# Tuning a helical minibinder against an Actinomycetes polyketide cyclase family protein

The starting design is a 64-residue, three-helix minibinder that lays its second helix across an Actinomycetes protein of the polyketide cyclase / dehydrase and lipid transport family. Every structure and binding effect here is a computational prediction, with no experimental measurement behind it.

Target sequence: MAHAENEVSINRPANDVYAFLADGLNNKLWRPGVKNVALASGEAGNKGAVYSQTMAGPGGRTIAGDYEITAAEPGKRLDFQVIAGPARPTGSFTLNEADGGTTVRFALDLQPKGFMKLMGSMITKTMESEVGQLGQLKSVLEAQSV

Starting binder: ESEAEKEFRKLFKAFKKILKKLPEEDREDARAFFAKVTMFFLANNGGKFSPELEEELDAFFDEQ

Computed backbone of the complex, before any changes:
Amino acid sequence: MAHAENEVSINRPANDVYAFLADGLNNKLWRPGVKNVALASGEAGNKGAVYSQTMAGPGGRTIAGDYEITAAEPGKRLDFQVIAGPARPTGSFTLNEADGGTTVRFALDLQPKGFMKLMGSMITKTMESEVGQLGQLKSVLEAQSV
Amino acid sequence: ESEAEKEFRKLFKAFKKILKKLPEEDREDARAFFAKVTMFFLANNGGKFSPELEEELDAFFDEQ
Repeated sequence: MAHAENEVSINRPANDVYAFLADGLNNKLWRPGVKNVALASGEAGNKGAVYSQTMAGPGGRTIAGDYEITAAEPGKRLDFQVIAGPARPTGSFTLNEADGGTTVRFALDLQPKGFMKLMGSMITKTMESEVGQLGQLKSVLEAQSV
Repeated sequence: ESEAEKEFRKLFKAFKKILKKLPEEDREDARAFFAKVTMFFLANNGGKFSPELEEELDAFFDEQ
């Protein structure tokens, strides 16, 4: 089981941060390379919702990144399972409100299979790079509160 | 050259060695995975690598 996590403090109320994260259409604002994202089934932001998602890779490649929301606790927790593409981690956002701001923990877990078992260090480093995108989330959300 | 680009070059070299050892049926999936690796490292490097590395990556992914 490969694991990576990161944490950031955002100067916004937890409900605002949660609403932004739960709406998958916002992914293009902070997740790298997102070309298209749309609600494919279920209710937007709710448990069981499936978002279709594609990302731009090198050399004109399109990378599939569809995911399902597996837990949705407003203002507190949002979990997802990647269901398409070459690596399919589970993800969890945990929100804790304090002093008018929100601490967001983003954690990823992946069970390497097949050829990926040969690439453990690369997987961990890539997952660490992914959870590092919390810095962009902070920048985007704090810019919106002008 | 940034630390992120230096780290990526090490991963790229290691990946190329692994790819040569993989059965043919696994190579397309492995390349797709490495495309995802590349996307994240590129984003963390300000959306750009050195021109030399970008040319290497273009050639690599064009070869299929």

On one side, binder helices 1 and 2 meet a helical, methionine-rich stretch of the target, including F115, M119, M122 and T126. On the other, helices 2 and 3 reach target M55, P58, R61 and I63. Binder F33 spans the helical stretch and target A87, while binder E7 and E28 form salt bridges with target K125 and R61.

All substitutions are in the binder. Each variant is made from the best design so far and compared with it.

## The middle of helix 2 and its neighbours

F15L + A35I weakens the modelled interaction. On helix 1, position 15 shifts from target M119 to M122. On helix 2, A35 touches target P58 and I63, but isoleucine keeps only I63. Branching near the backbone may fit poorly here, though either substitution could be responsible.

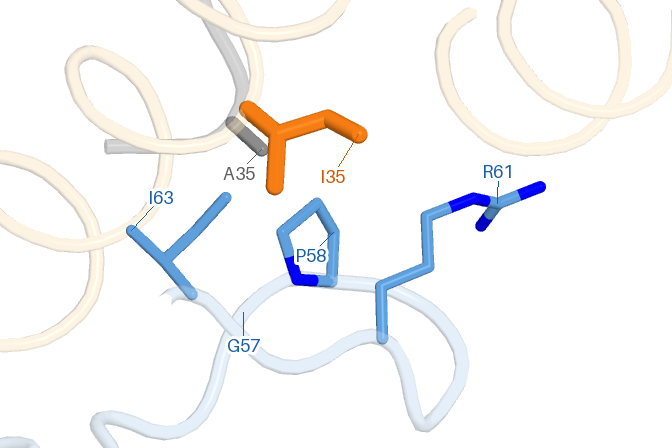
A35I beside target G57, P58, R61 and I63, with the old side chain gray, the new one orange and target residues blue. Each close-up shows one of several predicted models, with close polar atoms joined by dashes; a bond that most other predictions lack is treated as absent in the text.

With T38I, the modelled interaction gets much weaker. T38 rests against target P58, whereas the variant has no reliable predicted placement. Swapping a hydroxyl for a larger hydrocarbon branch may crowd the rigid proline.

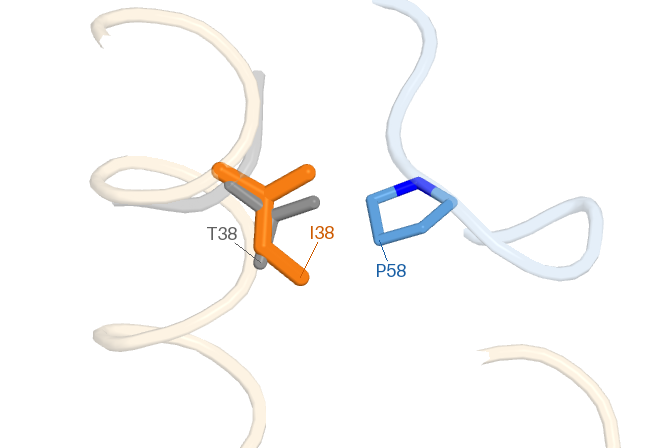
T38I near target P58, with the variant laid onto the earlier pose.

K36I leaves the modelled interaction about the same. Lysine packs against target I63 and P86 and hydrogen bonds to the backbone of A87. Isoleucine keeps the packing without the bond, suggesting that the charged tip is dispensable.

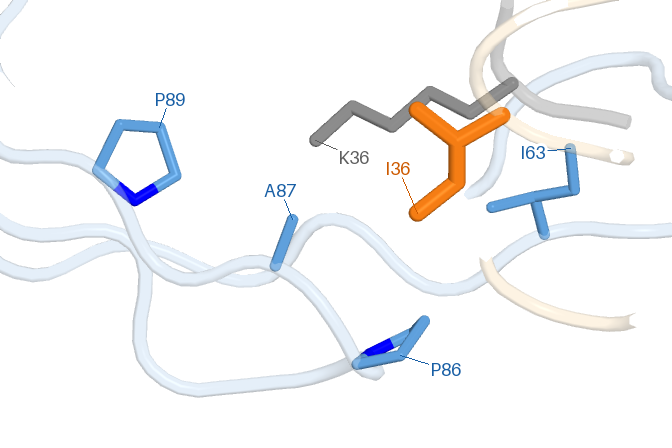
K36I among target I63, P86, A87 and P89.

F34L + F40Y also makes little difference to the modelled interaction. Leucine only grazes target M122, which F34 lies against. Tyrosine keeps target P32 and E130 and adds a hydrogen bond to E130, but loses T126 and the backbone hydrogen bond to S129. Gains and losses may cancel.

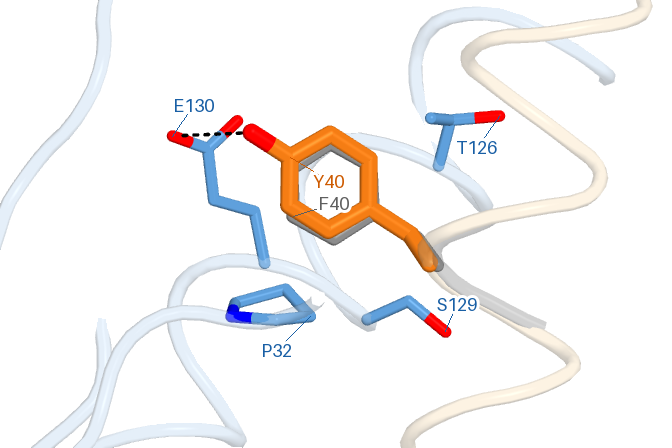
F40Y with target P32, T126, S129 and E130.

V37A makes the modelled interaction far weaker. Valine sits against target M122 and T126, and with alanine no dependable pose emerges. Removing those methyl groups probably leaves a gap in the middle of the interface.

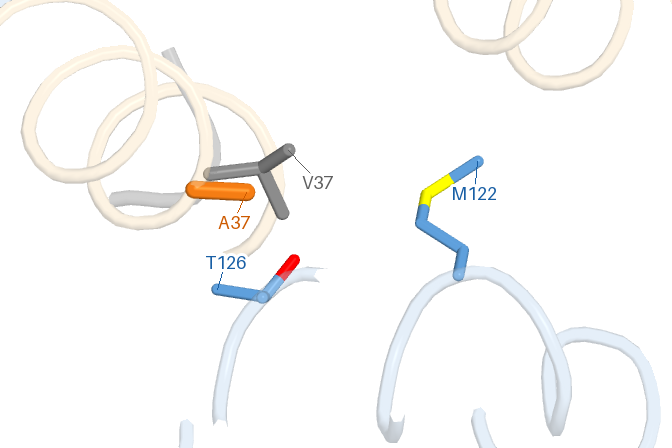
V37A near target M122 and T126, with the variant laid onto the earlier pose.

Under K36L + F40H, the modelled interaction holds roughly steady. Leucine, like isoleucine, retains target I63 and P86 without bonding to A87. Histidine stays against target T126 and E130 but gives up P32 and the S129 bond, losses this design appears to tolerate.

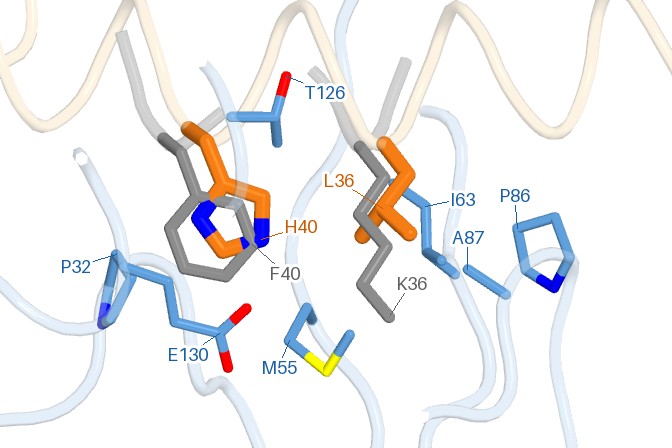
F40H and K36L with target P32, M55, I63, P86, A87, T126 and E130.

## Around the target's P58 loop and M122

T38L + D58Q gives a weaker modelled interaction. Leucine still contacts target P58, and binder position 58, on helix 3, barely reaches target G59 before or after. Elsewhere, binder F33, M39 and F41 lose target M116, I63 and K125, respectively. Extra bulk at 38 may shift the helix, which would fit T38I, but D58Q could contribute.

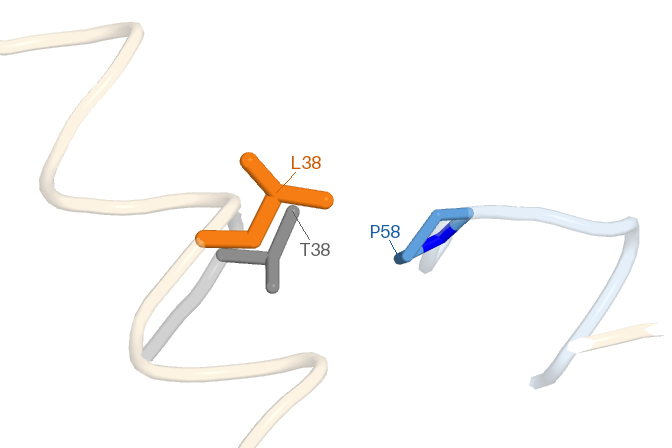
T38L against target P58.

The R31Y + F61L variant has a much weaker modelled interaction. Binder R31 only brushes target R61, while binder F61 packs against both P58 and R61 of the target. The variant cannot be placed with confidence. Losing the ring against proline and arginine is a plausible cause, as is the new tyrosine.

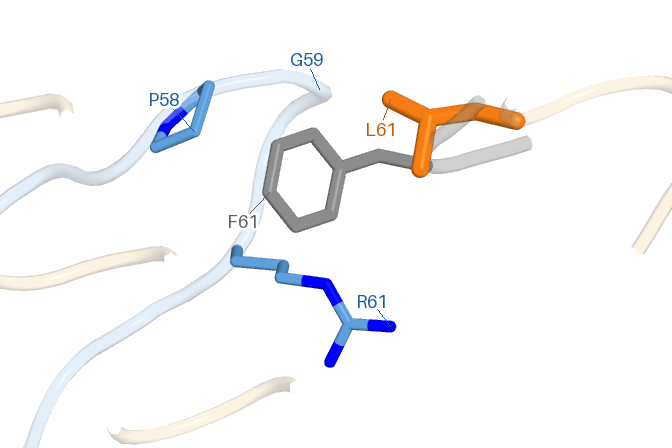
F61L near target P58, G59 and R61, with the variant laid onto the earlier pose.

F34I + V37I weakens the modelled interaction. I37 keeps valine's partners, target M122 and T126, but I34 has no consistent target contact. Lost coverage of M122 or crowding at 37 could explain the result.

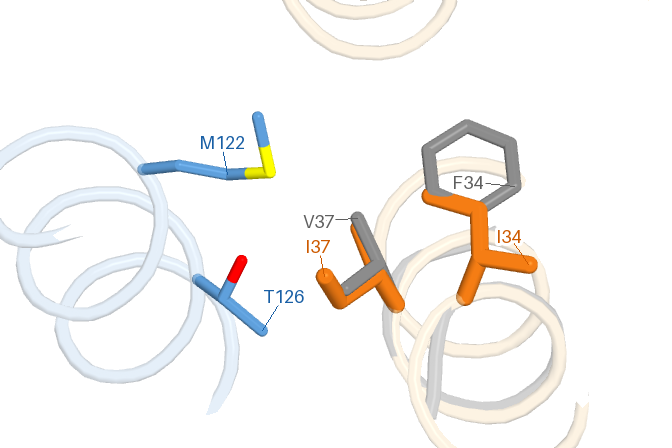
V37I and F34I beside target M122 and T126.

With M39V + D58N, the modelled interaction gets stronger. Position 39 trades target M55 and I63 for P32, binder N58 still only skims target G59, and binder N44 loses its hydrogen bond to the target S129 backbone. These contacts do not explain the gain, and neither substitution can be credited alone. Both are carried forward in the new best design so far.

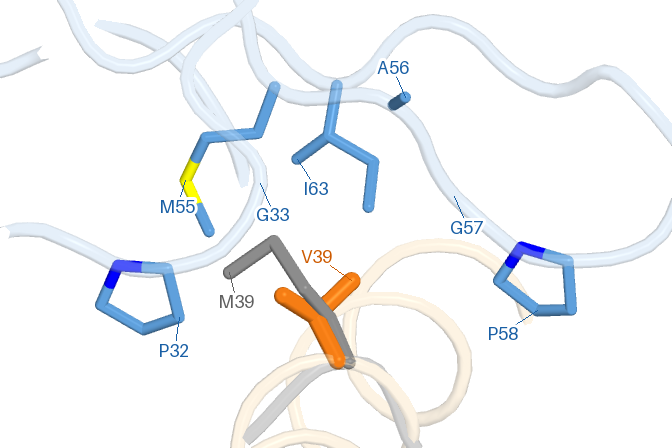
M39V with target P32, G33, M55, A56, G57, P58 and I63.

## Aromatic residues along the target helix

F40H + F41Y sharply weakens the modelled interaction. Histidine keeps target T126 and E130 but loses P32, and tyrosine keeps K125 but loses T126. Binder V37, V39 and N44 also shed contacts, so the disturbance seems to spread along helix 2.

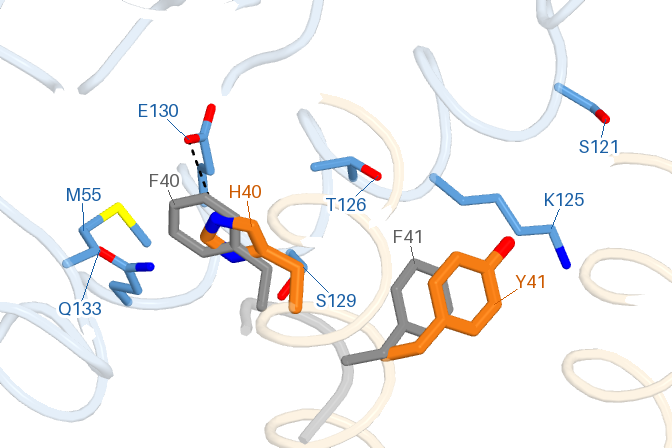
F40H and F41Y with target M55, S121, K125, T126, S129, E130 and Q133.

F41Y alone also leaves the modelled interaction much weaker. Phenylalanine lies against target K125 and T126, but the tyrosine variant has no trustworthy pose. The added hydroxyl may lack room or a hydrogen bonding partner, and could account for the preceding result too.

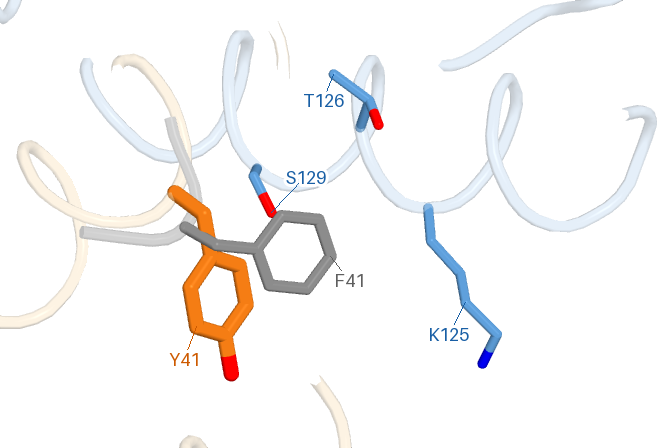
F41Y near target K125, T126 and S129, with the variant laid onto the earlier pose.

For F15H, the modelled interaction is essentially unchanged. In this background, both rings contact target M119 and M122, so a more polar ring seems acceptable. Elsewhere, binder D62 replaces E28 as the salt bridge partner of target R61.

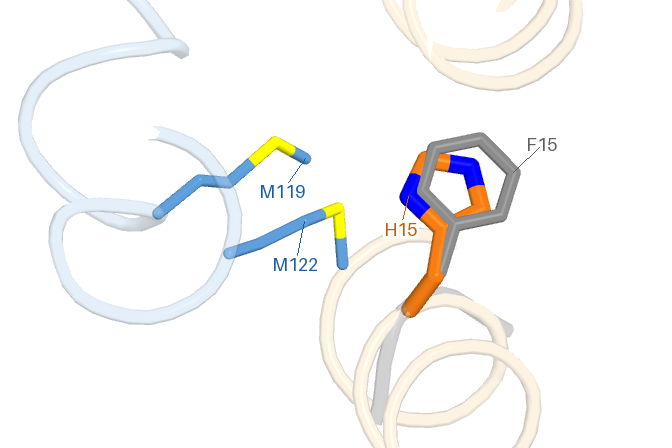
F15H beside target M119 and M122.

F41T has little effect on the modelled interaction. Threonine makes no lasting contact with target K125 or T126, and binder K36 loses target I63 and A87, while binder N58 gains a hydrogen bond to the target G59 backbone. The ring at 41 therefore looks optional, and tyrosine's problem is more likely what it adds.

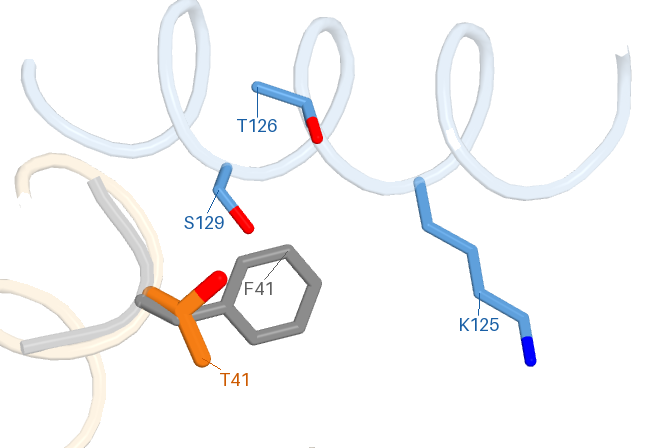
F41T near target K125, T126 and S129.

## Helix 2 between target I63 and T126

A35L strengthens the modelled interaction. Leucine keeps both of alanine's partners, target P58 and I63, and probably fills the space between them better. It branches farther from the backbone than isoleucine, which missed P58. Binder V39 gains target A56 and I63, and F40 regains its backbone hydrogen bond to target S129, although binder E28 loses its salt bridge. A35L joins M39V + D58N in the best design so far.

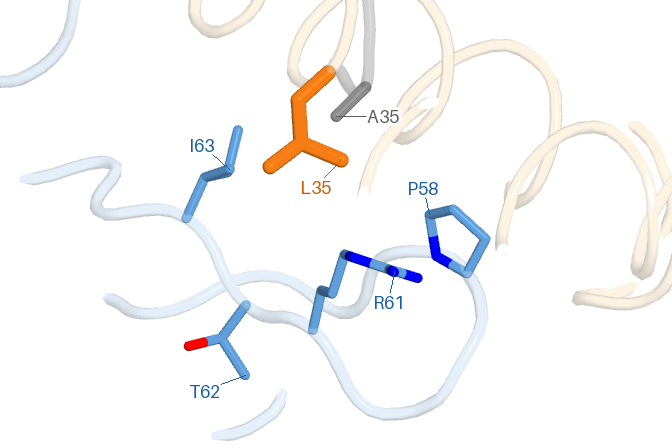
A35L among target P58, R61, T62 and I63.

On this background, F41Y makes the modelled interaction far weaker. The ring now only grazes target K125 and T126, and binder F40 loses its bond to target S129. Tyrosine again appears unable to sit where phenylalanine does.

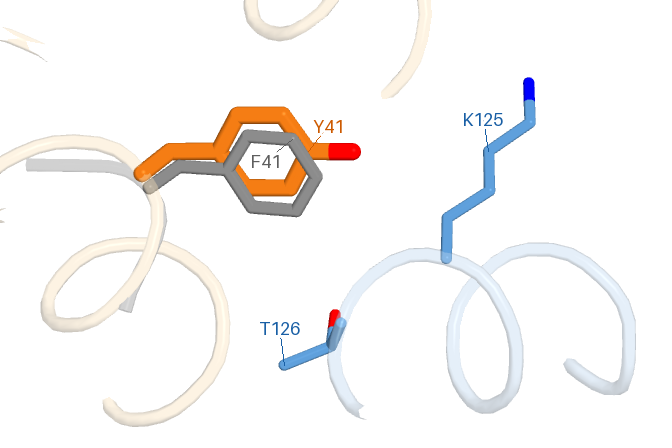
F41Y beside target K125 and T126.

L35Q + F40H produces a much weaker modelled interaction. Glutamine retains target I63 but loses P58. Histidine hydrogen bonds to target E130 but gives up M55 and the S129 bond, and binder K36 no longer bonds to target A87. The new polar contact apparently cannot offset these losses.

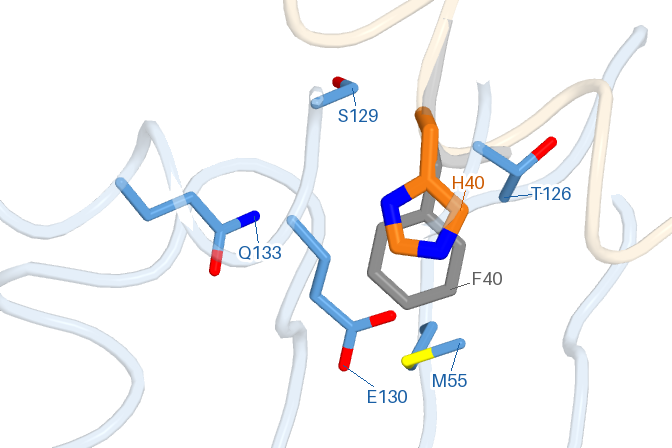
F40H with target M55, T126, S129, E130 and Q133.

With L35Q alone, the modelled interaction gets weaker. Position 35 again loses target P58, and binder K36 loses target I63 and A87. An amide likely suits this nonpolar patch less well than leucine. The milder drop suggests that F40H adds a cost alongside Q35, despite being tolerated with K36L earlier.

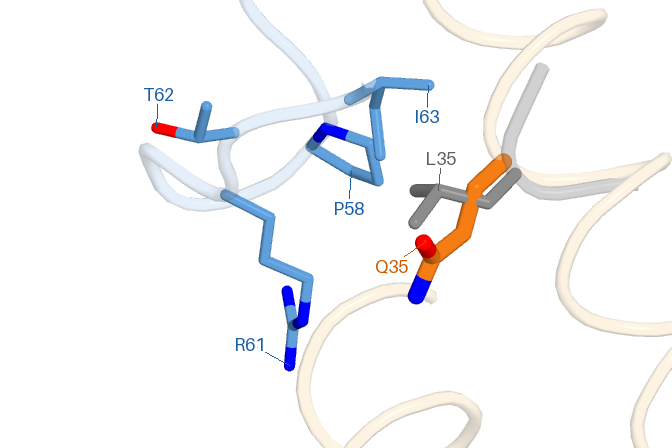
L35Q among target P58, R61, T62 and I63.

## What the target asks of a binder

The best design overall carries A35L + M39V + D58N. Its modelled interaction is far stronger than the starting design's, and its interface is predicted with confidence.

Final binder: ESEAEKEFRKLFKAFKKILKKLPEEDREDARAFFLKVTVFFLANNGGKFSPELEEELNAFFDEQ

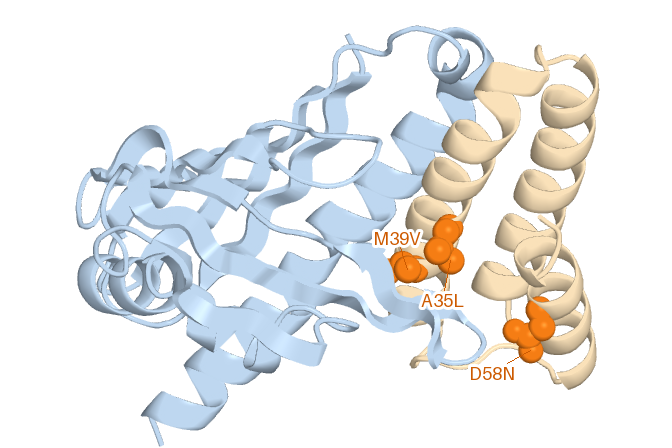
The final complex, with the target pale blue, the binder pale orange and the side chains that differ from the start as orange spheres.

The predictions favor a closely fitted, mostly nonpolar face on binder helix 2. They prefer leucine at 35 against target P58 and I63, valine at 37 against target M122, and a compact threonine at 38 beside target P58. Binder F33 remains a broad contact with the target's helical stretch and P86 loop, though it is never varied.

V39 and N58 are favored as a pair. In the final model, binder N58 hydrogen bonds to target R61, binder D62 forms a salt bridge with it, and binder F61 packs against it and target P58. Keeping binder F34, F40 and F61 is the cautious choice, since they are only changed alongside other substitutions.

There is more predicted latitude at binder position 15, which accepts histidine, at 36, which accepts isoleucine, and at 41, which accepts threonine, though none of these brings a gain. The predictions argue against tyrosine at 41, alanine at 37, larger hydrophobic side chains at 38 and glutamine at 35.